The target is a bacterial Por secretion system C-terminal sorting domain-containing protein.

Target sequence: MKTIKRILMAGTLVATLTATANNEKLIAGNNSDVTITNSNETVDISILNTQNNTYTLYIYNPNGELVFKQSLGNDTSLGKRFNFEWAHKGDYKFTFVTNQGERSSYFVKTGHN

Starting binder sequence: GPPDRFTPRILARSKADARRKADELARDNPDLADQLERLLAELPEGDEPVELWVSISARRRRAA

Predicted complex (target, then binder):
Amino acid sequence: MKTIKRILMAGTLVATLTATANNEKLIAGNNSDVTITNSNETVDISILNTQNNTYTLYIYNPNGELVFKQSLGNDTSLGKRFNFEWAHKGDYKFTFVTNQGERSSYFVKTGHN
Amino acid sequence: GPPDRFTPRILARSKADARRKADELARDNPDLADQLERLLAELPEGDEPVELWVSISARRRRAA
């Protein structure tokens, strides 16, 4: 049982990153370190960051204008939640940039009016 | 007209931690500084965990 504690600690970190896959709309997470879900205009981001890269998030509105920027840090498990209930409906672009210069973008259809 | 805003959540371990996180957010988003000060002022003193929802315009960011 003692060796299981070390394995469970590592497994617990991974399991917490996968717990949200039952939402109505999964935008990312298919063999990706980034999981993005949108349910009832709530957007949840979870990043499995086993390399401990520093992630910066940029959000662009449907007109392509930058509306939000935040460093997410470099922890092994990164997360962020947004409520878009009061935002106009459209495709918002979520762009993740790492300290190594890697960039990925995801379009999330969200907003209410 | 209708509101056009979205709200990121700040989770913090205490009011002091919320201030640190809010200061970081204000550096990346200077137009939020006044709102963040108002939100922080409403938090109870102490070491209890707190949650902030920051309101951001979904229209245009006027970053130079």

All structures and outcomes here are computed, and none has been measured in the laboratory.

The binder mutation T7→L ranks far better than the starting design. Position 7 lies in the binder's first strand, where its backbone hydrogen-bonds to that of target N83. Leucine keeps this pairing and also reaches target W86. A plausible reading is that the longer side chain covers nearby target surface that the short, polar threonine leaves exposed. This mutant becomes the baseline.

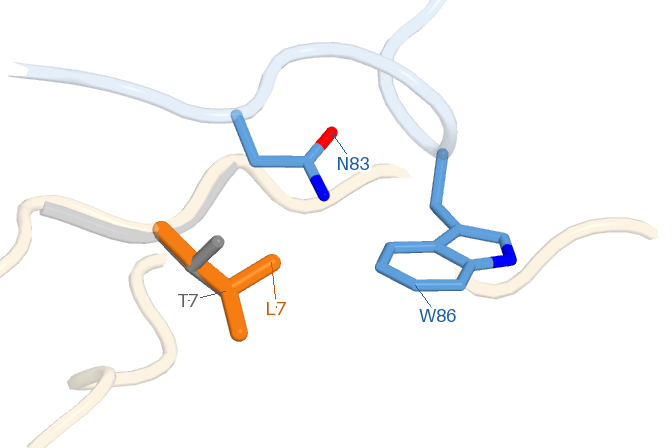
T7→L beside target N83 and W86, with the old side chain in gray, the new one in orange and target residues in blue. Dashes in these pictures mark polar contacts in a single prediction; some don't hold up in repeat predictions, and the text doesn't count them.

With I10→W, predicted affinity decreases sharply. Binder I10, farther along the same strand, only grazes target K80, and with tryptophan there the binder can no longer be placed reliably on the target. The large ring may crowd the strand or disturb the binder's fold, but no dependable contacts remain to show which. I10 stays.

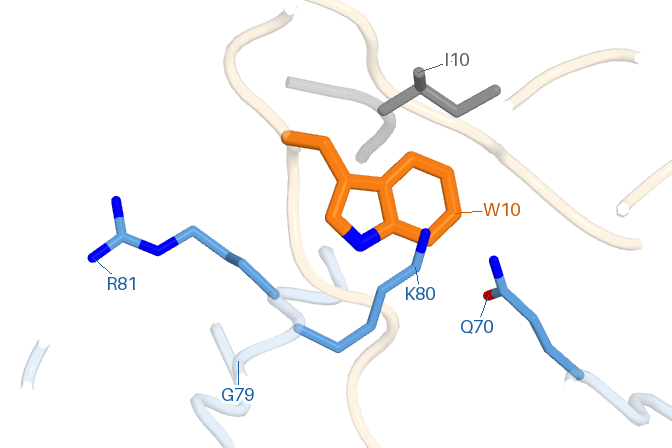
I10→W laid onto the earlier design's pose, near target Q70, G79, K80 and R81.

The P8→V mutant is expected to be a stronger binder. Binder P8 rests against target F68 and F82; valine keeps both and adds K80. Proline restricts the backbone and lacks an amide hydrogen, whereas valine is well suited to a strand, so the gain may come from a more natural strand geometry. Nearby, binder L7 settles against target N83, while binder W53 leaves that residue and binder R9 loses a backbone hydrogen bond to target K80. V8 joins L7 in the baseline.

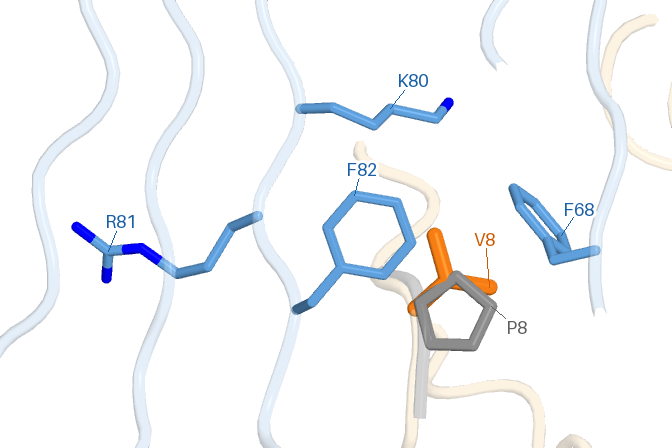
P8→V among target F68, K80, R81 and F82.

G1→P ranks about level with the baseline. Neither residue makes a lasting contact with the target from the binder's N-terminus, so stiffening this end has little to act on. Glycine is kept.

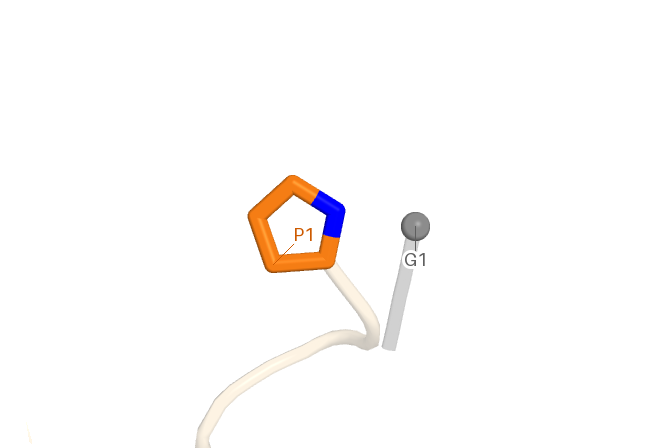
G1→P, with the old binder laid onto the new pose and no target residue close enough to draw.

R60→K is predicted to be tolerated, without a gain. In the current baseline, this residue of the binder's C-terminal loop only brushes target L66 and V67. Lysine does the same and preserves the positive charge, and the baseline stands.

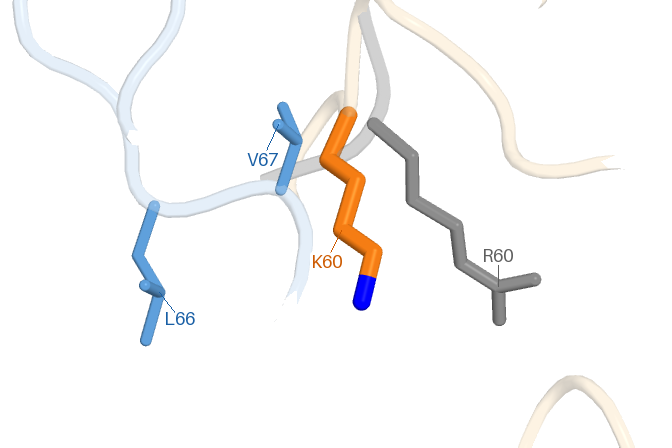
R60→K near target L66 and V67.

Predicted affinity holds steady with R9→Q. Binder R9 pairs its backbone with target R81 and lies against that residue, bringing like charges together. Glutamine preserves the pairing and the contact while removing the charge, and binder R60 now meets target E65. The apparent repulsion seems to cost little, perhaps because flexible, exposed arginines can point their charges apart. R9 remains.

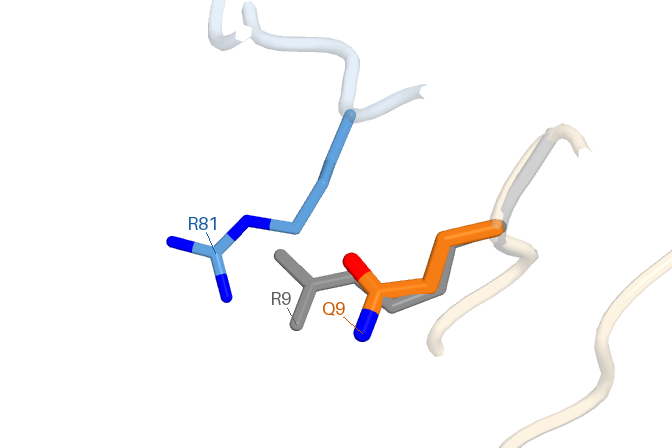
R9→Q alongside target R81.

The R5→T mutant ranks neither higher nor lower. At the start of the binder's first strand, both residues form backbone hydrogen bonds with target W86 and A87. These bonds use main-chain atoms, which probably explains why such different side chains serve equally well. The mutation is not adopted.

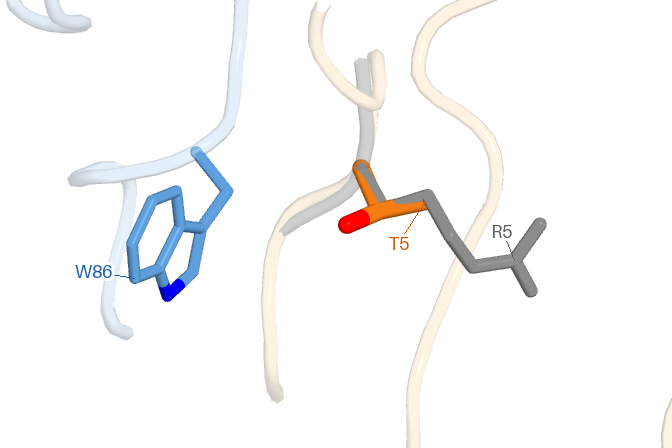
R5→T next to target W86.

R61→P also leaves the ranking about where it is. Arginine in this binder loop lies against target E65, whereas proline only skims E65, L66 and V67. The loop appears to accept both a rigid residue and the weakening of that contact. The baseline keeps R61.

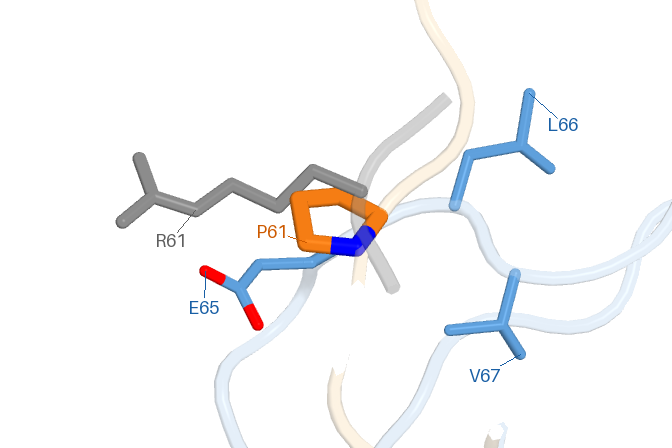
R61→P near target E65, L66 and V67.

For S57→N, no change in affinity is predicted. Position 57, in the binder's second strand, has only marginal contact with target V67 as either serine or asparagine. Binder F6 picks up a contact with target I59, but this brings no evident benefit, and serine is retained.

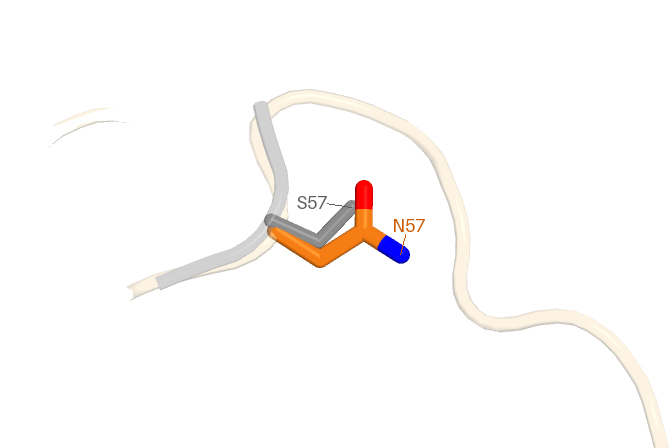
S57→N, with no target residue close enough to draw.

R61→Q is expected to bind about as well as the baseline. Glutamine gives up the binder's contact with target E65 and merely grazes L66. Together with the proline result, this suggests that a positive charge at position 61 is dispensable, despite the acidic neighbor. The baseline is unchanged.

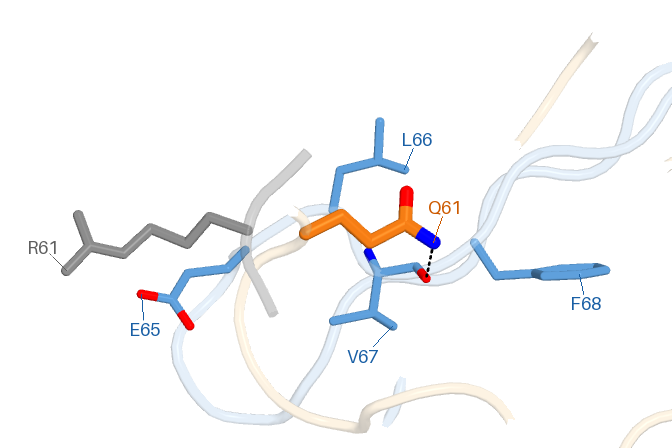
R61→Q near target E65, L66, V67 and F68.

The mutation L7→F is predicted to be neutral. The binder's backbone still pairs with target N83, but the side-chain contact moves from N83 to target W86. Binder W53 returns to N83, and binder V8 loses target K80. An aromatic ring beside a tryptophan looks attractive, yet here it seems only to trade one contact for another. Leucine stays.

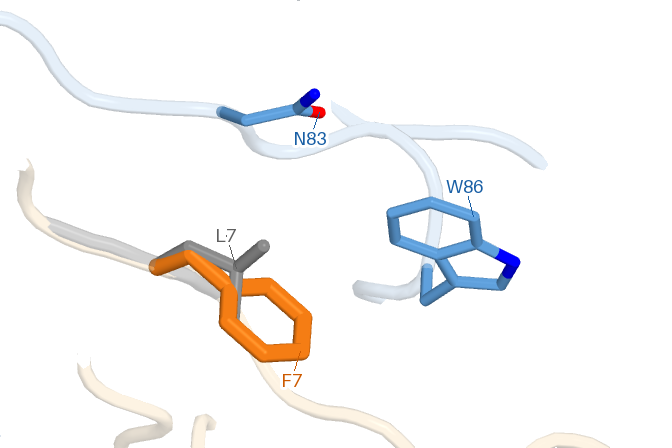
L7→F beside target N83 and W86.

The double mutant R5→Q/L7→M ranks much the same as the baseline. Binder Q5 maintains the backbone bonds to target W86 and A87. Binder M7 maintains those to target N83 but no longer leans on that residue, which binder W53 touches instead. The strand pairing survives intact, and neither mutation is carried forward.

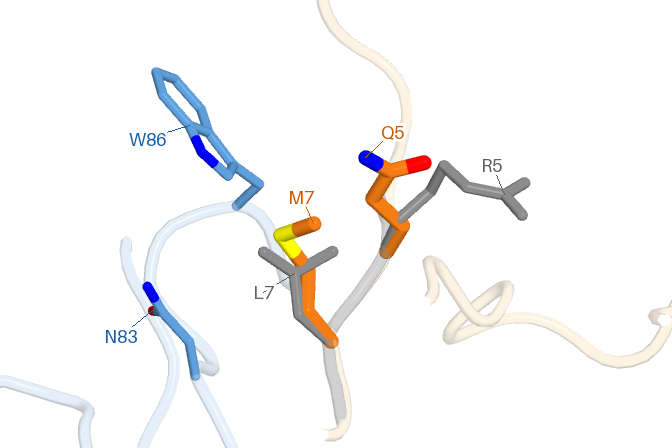
R5→Q/L7→M with target N83 and W86.

V8→L makes no real difference to predicted affinity. Leucine still sits against target F68 and F82 but loses K80, while binder R61 gains a contact with target L66. The K80 contact is therefore unlikely to explain valine's advantage over proline. What seems to count is an aliphatic side chain against the aromatic rings, on a backbone free of proline's constraint. V8 is kept.

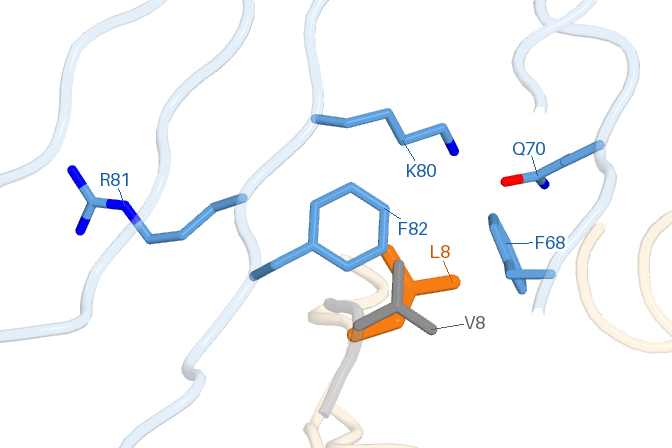
V8→L among target F68, Q70, K80, R81 and F82.

R59→K is predicted to be tolerated but no better. Both basic side chains sit in the binder's C-terminal loop, at the fringe of target N61, E65 and V67. Binder R60 comes against target E65 in this mutant, again with no benefit, so R59 remains.

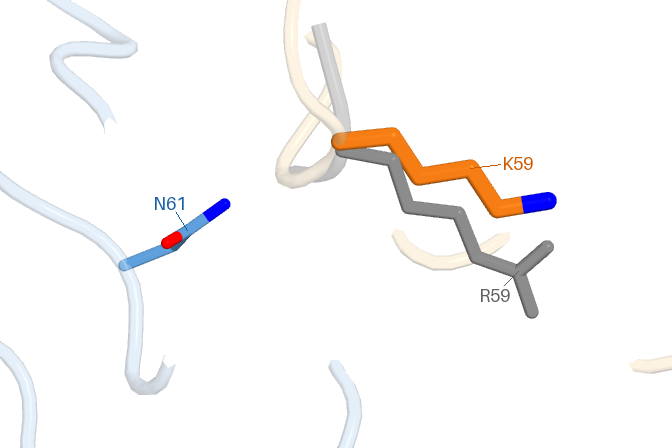
R59→K near target N61.

With L7→Y, the ranking is essentially unchanged. Like phenylalanine, tyrosine keeps the backbone pairing with target N83 and turns to target W86, leaving binder W53 to cover N83. Its hydroxyl finds no hydrogen-bond partner on the target, and the baseline retains leucine.

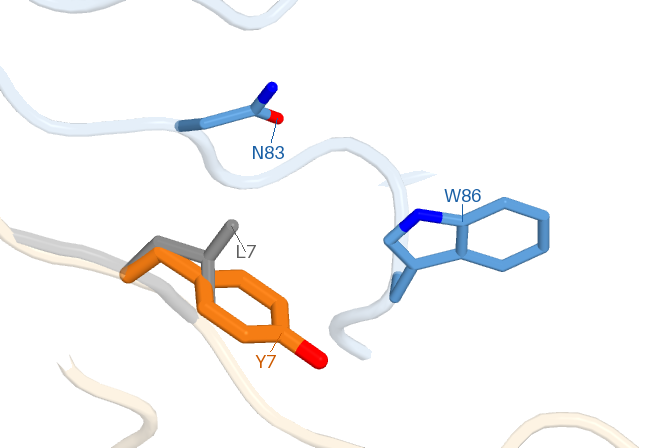
L7→Y beside target N83 and W86.

The L7→K mutant ranks on a par with the baseline. Lysine holds the backbone bonds to target N83 without a side-chain contact to N83 or W86. Elsewhere, binder D28 hydrogen-bonds to target S71, binder W53 and R60 meet target N83 and E65 respectively, and binder V8 loses target K80.

Since methionine and lysine both do without W86, that contact cannot fully explain leucine's advantage over threonine. L, F, M, Y and K are all longer than threonine and unbranched at the beta carbon, which may matter more, though the contacts do not settle it. L7 stays.

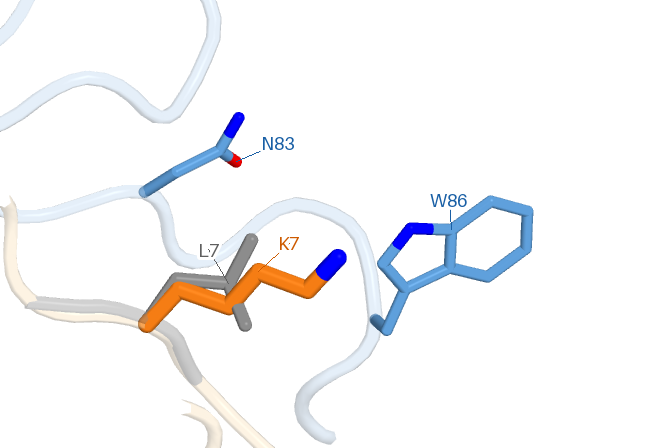
L7→K beside target N83 and W86.

F6→N/L7→E is predicted to be severely damaging. In the baseline, binder F6 nestles among target V67, F68, F82 and F84, and binder L7 pairs with target N83. The mutant has no trustworthy docked position. Replacing a phenyl ring with a small polar amide in a hydrophobic cluster is the likelier cause, given how permissive position 7 has been. However, neither mutation is tested alone, and the negative charge of E7 could contribute. Both are discarded.

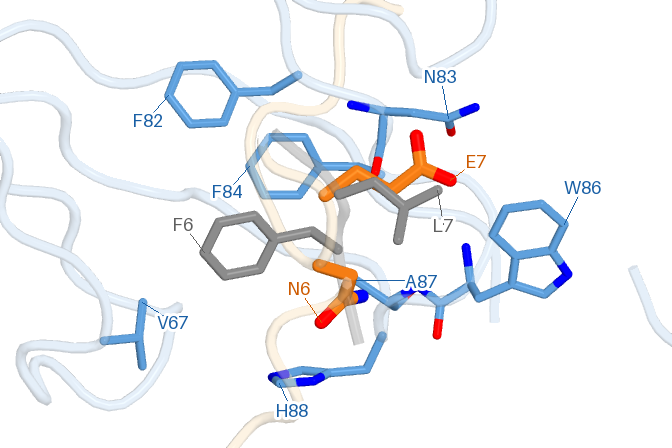
F6→N/L7→E laid onto the earlier design's pose, near target V67, F82, N83, F84 and W86.

Predicted affinity increases with S57→D/R62→L. Binder D57, like the serine before it, hardly reaches target V67. Binder R62, in the C-terminal loop, pairs its backbone with target L66 and lies against L66 and V67. Leucine keeps the pairing and the L66 contact but exchanges V67 for F68 and K69, and binder R60 gains a hydrogen bond to the backbone of target V67.

A nonpolar side chain plausibly suits L66, F68 and the hydrocarbon stem of K69 better than a positively charged one. The contacts thus point toward L62, but a contribution from D57 cannot be excluded. Both mutations enter the baseline.

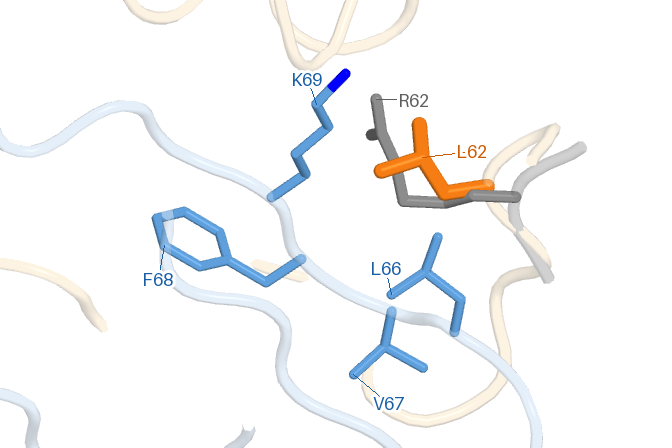
R62→L, from the S57→D/R62→L mutant, with target L66, V67, F68 and K69.

R61→K/L62→I is expected to be neither a stronger nor a weaker binder. Binder R61 forms a salt bridge with target E65 in this baseline, and lysine preserves it. Binder I62 keeps the backbone pairing and the contacts with target L66 and F68, although both it and binder D28 lose their hold on target K69. That loss appears to cost little, and the baseline is retained.

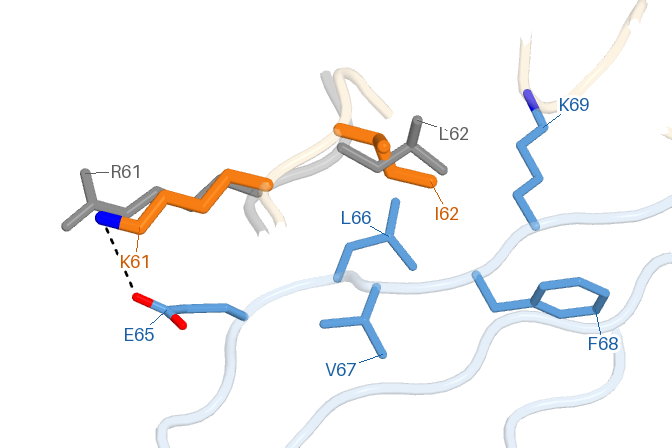
R61→K/L62→I with target E65, L66, V67, F68 and K69.

The best design overall is T7→L/P8→V/S57→D/R62→L. It ranks far higher than the start, and its interface is predicted with confidence.

Final binder sequence: GPPDRFLVRILARSKADARRKADELARDNPDLADQLERLLAELPEGDEPVELWVSIDARRRLAA

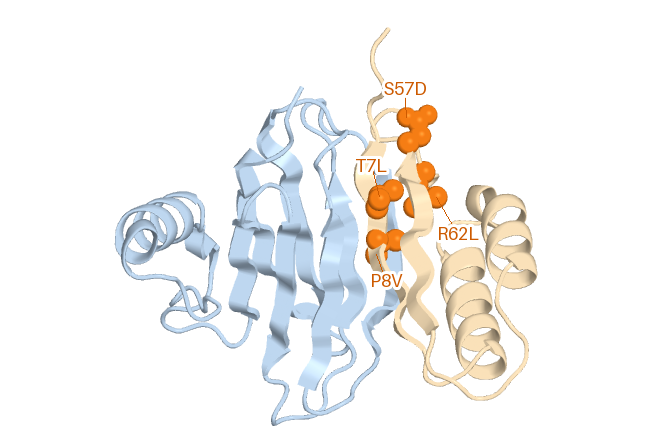
The final complex, with the target in pale blue, the binder in pale orange and side chains that differ from the start as orange spheres.

For this target, the predictions favor a binder strand whose backbone, at positions 5, 7 and 9, pairs with target W86 and A87, N83, and R81. The side chains at 5 and 9 can vary, while position 7 prefers something longer than threonine, with leucine, phenylalanine, tyrosine, methionine and lysine ranking alike. Between these positions, the strand should present hydrophobic residues to the target's cluster of V67, F68, F82 and F84: phenylalanine at 6, and valine or leucine at 8.

Binder L25 and I56 also cover target F68, and leucine or isoleucine at 62 appears to extend that coverage to L66 while pairing with its backbone. Around this core, binder D4 hydrogen-bonds to target H88, binder D28 and N29 engage the target's K69 to S71 stretch, and binder W53 rests on target R81. These supporting residues, like L25 and I56, are never mutated, so their importance is inferred from contacts alone.

The predictions argue against threonine at 7, proline at 8, tryptophan at 10, and the polar pair of asparagine at 6 with glutamate at 7. They show little to gain from the changes tried at the N-terminus and loop positions 59 to 61, and instead favor a well-paired strand with nonpolar side chains against the target's aromatic patch.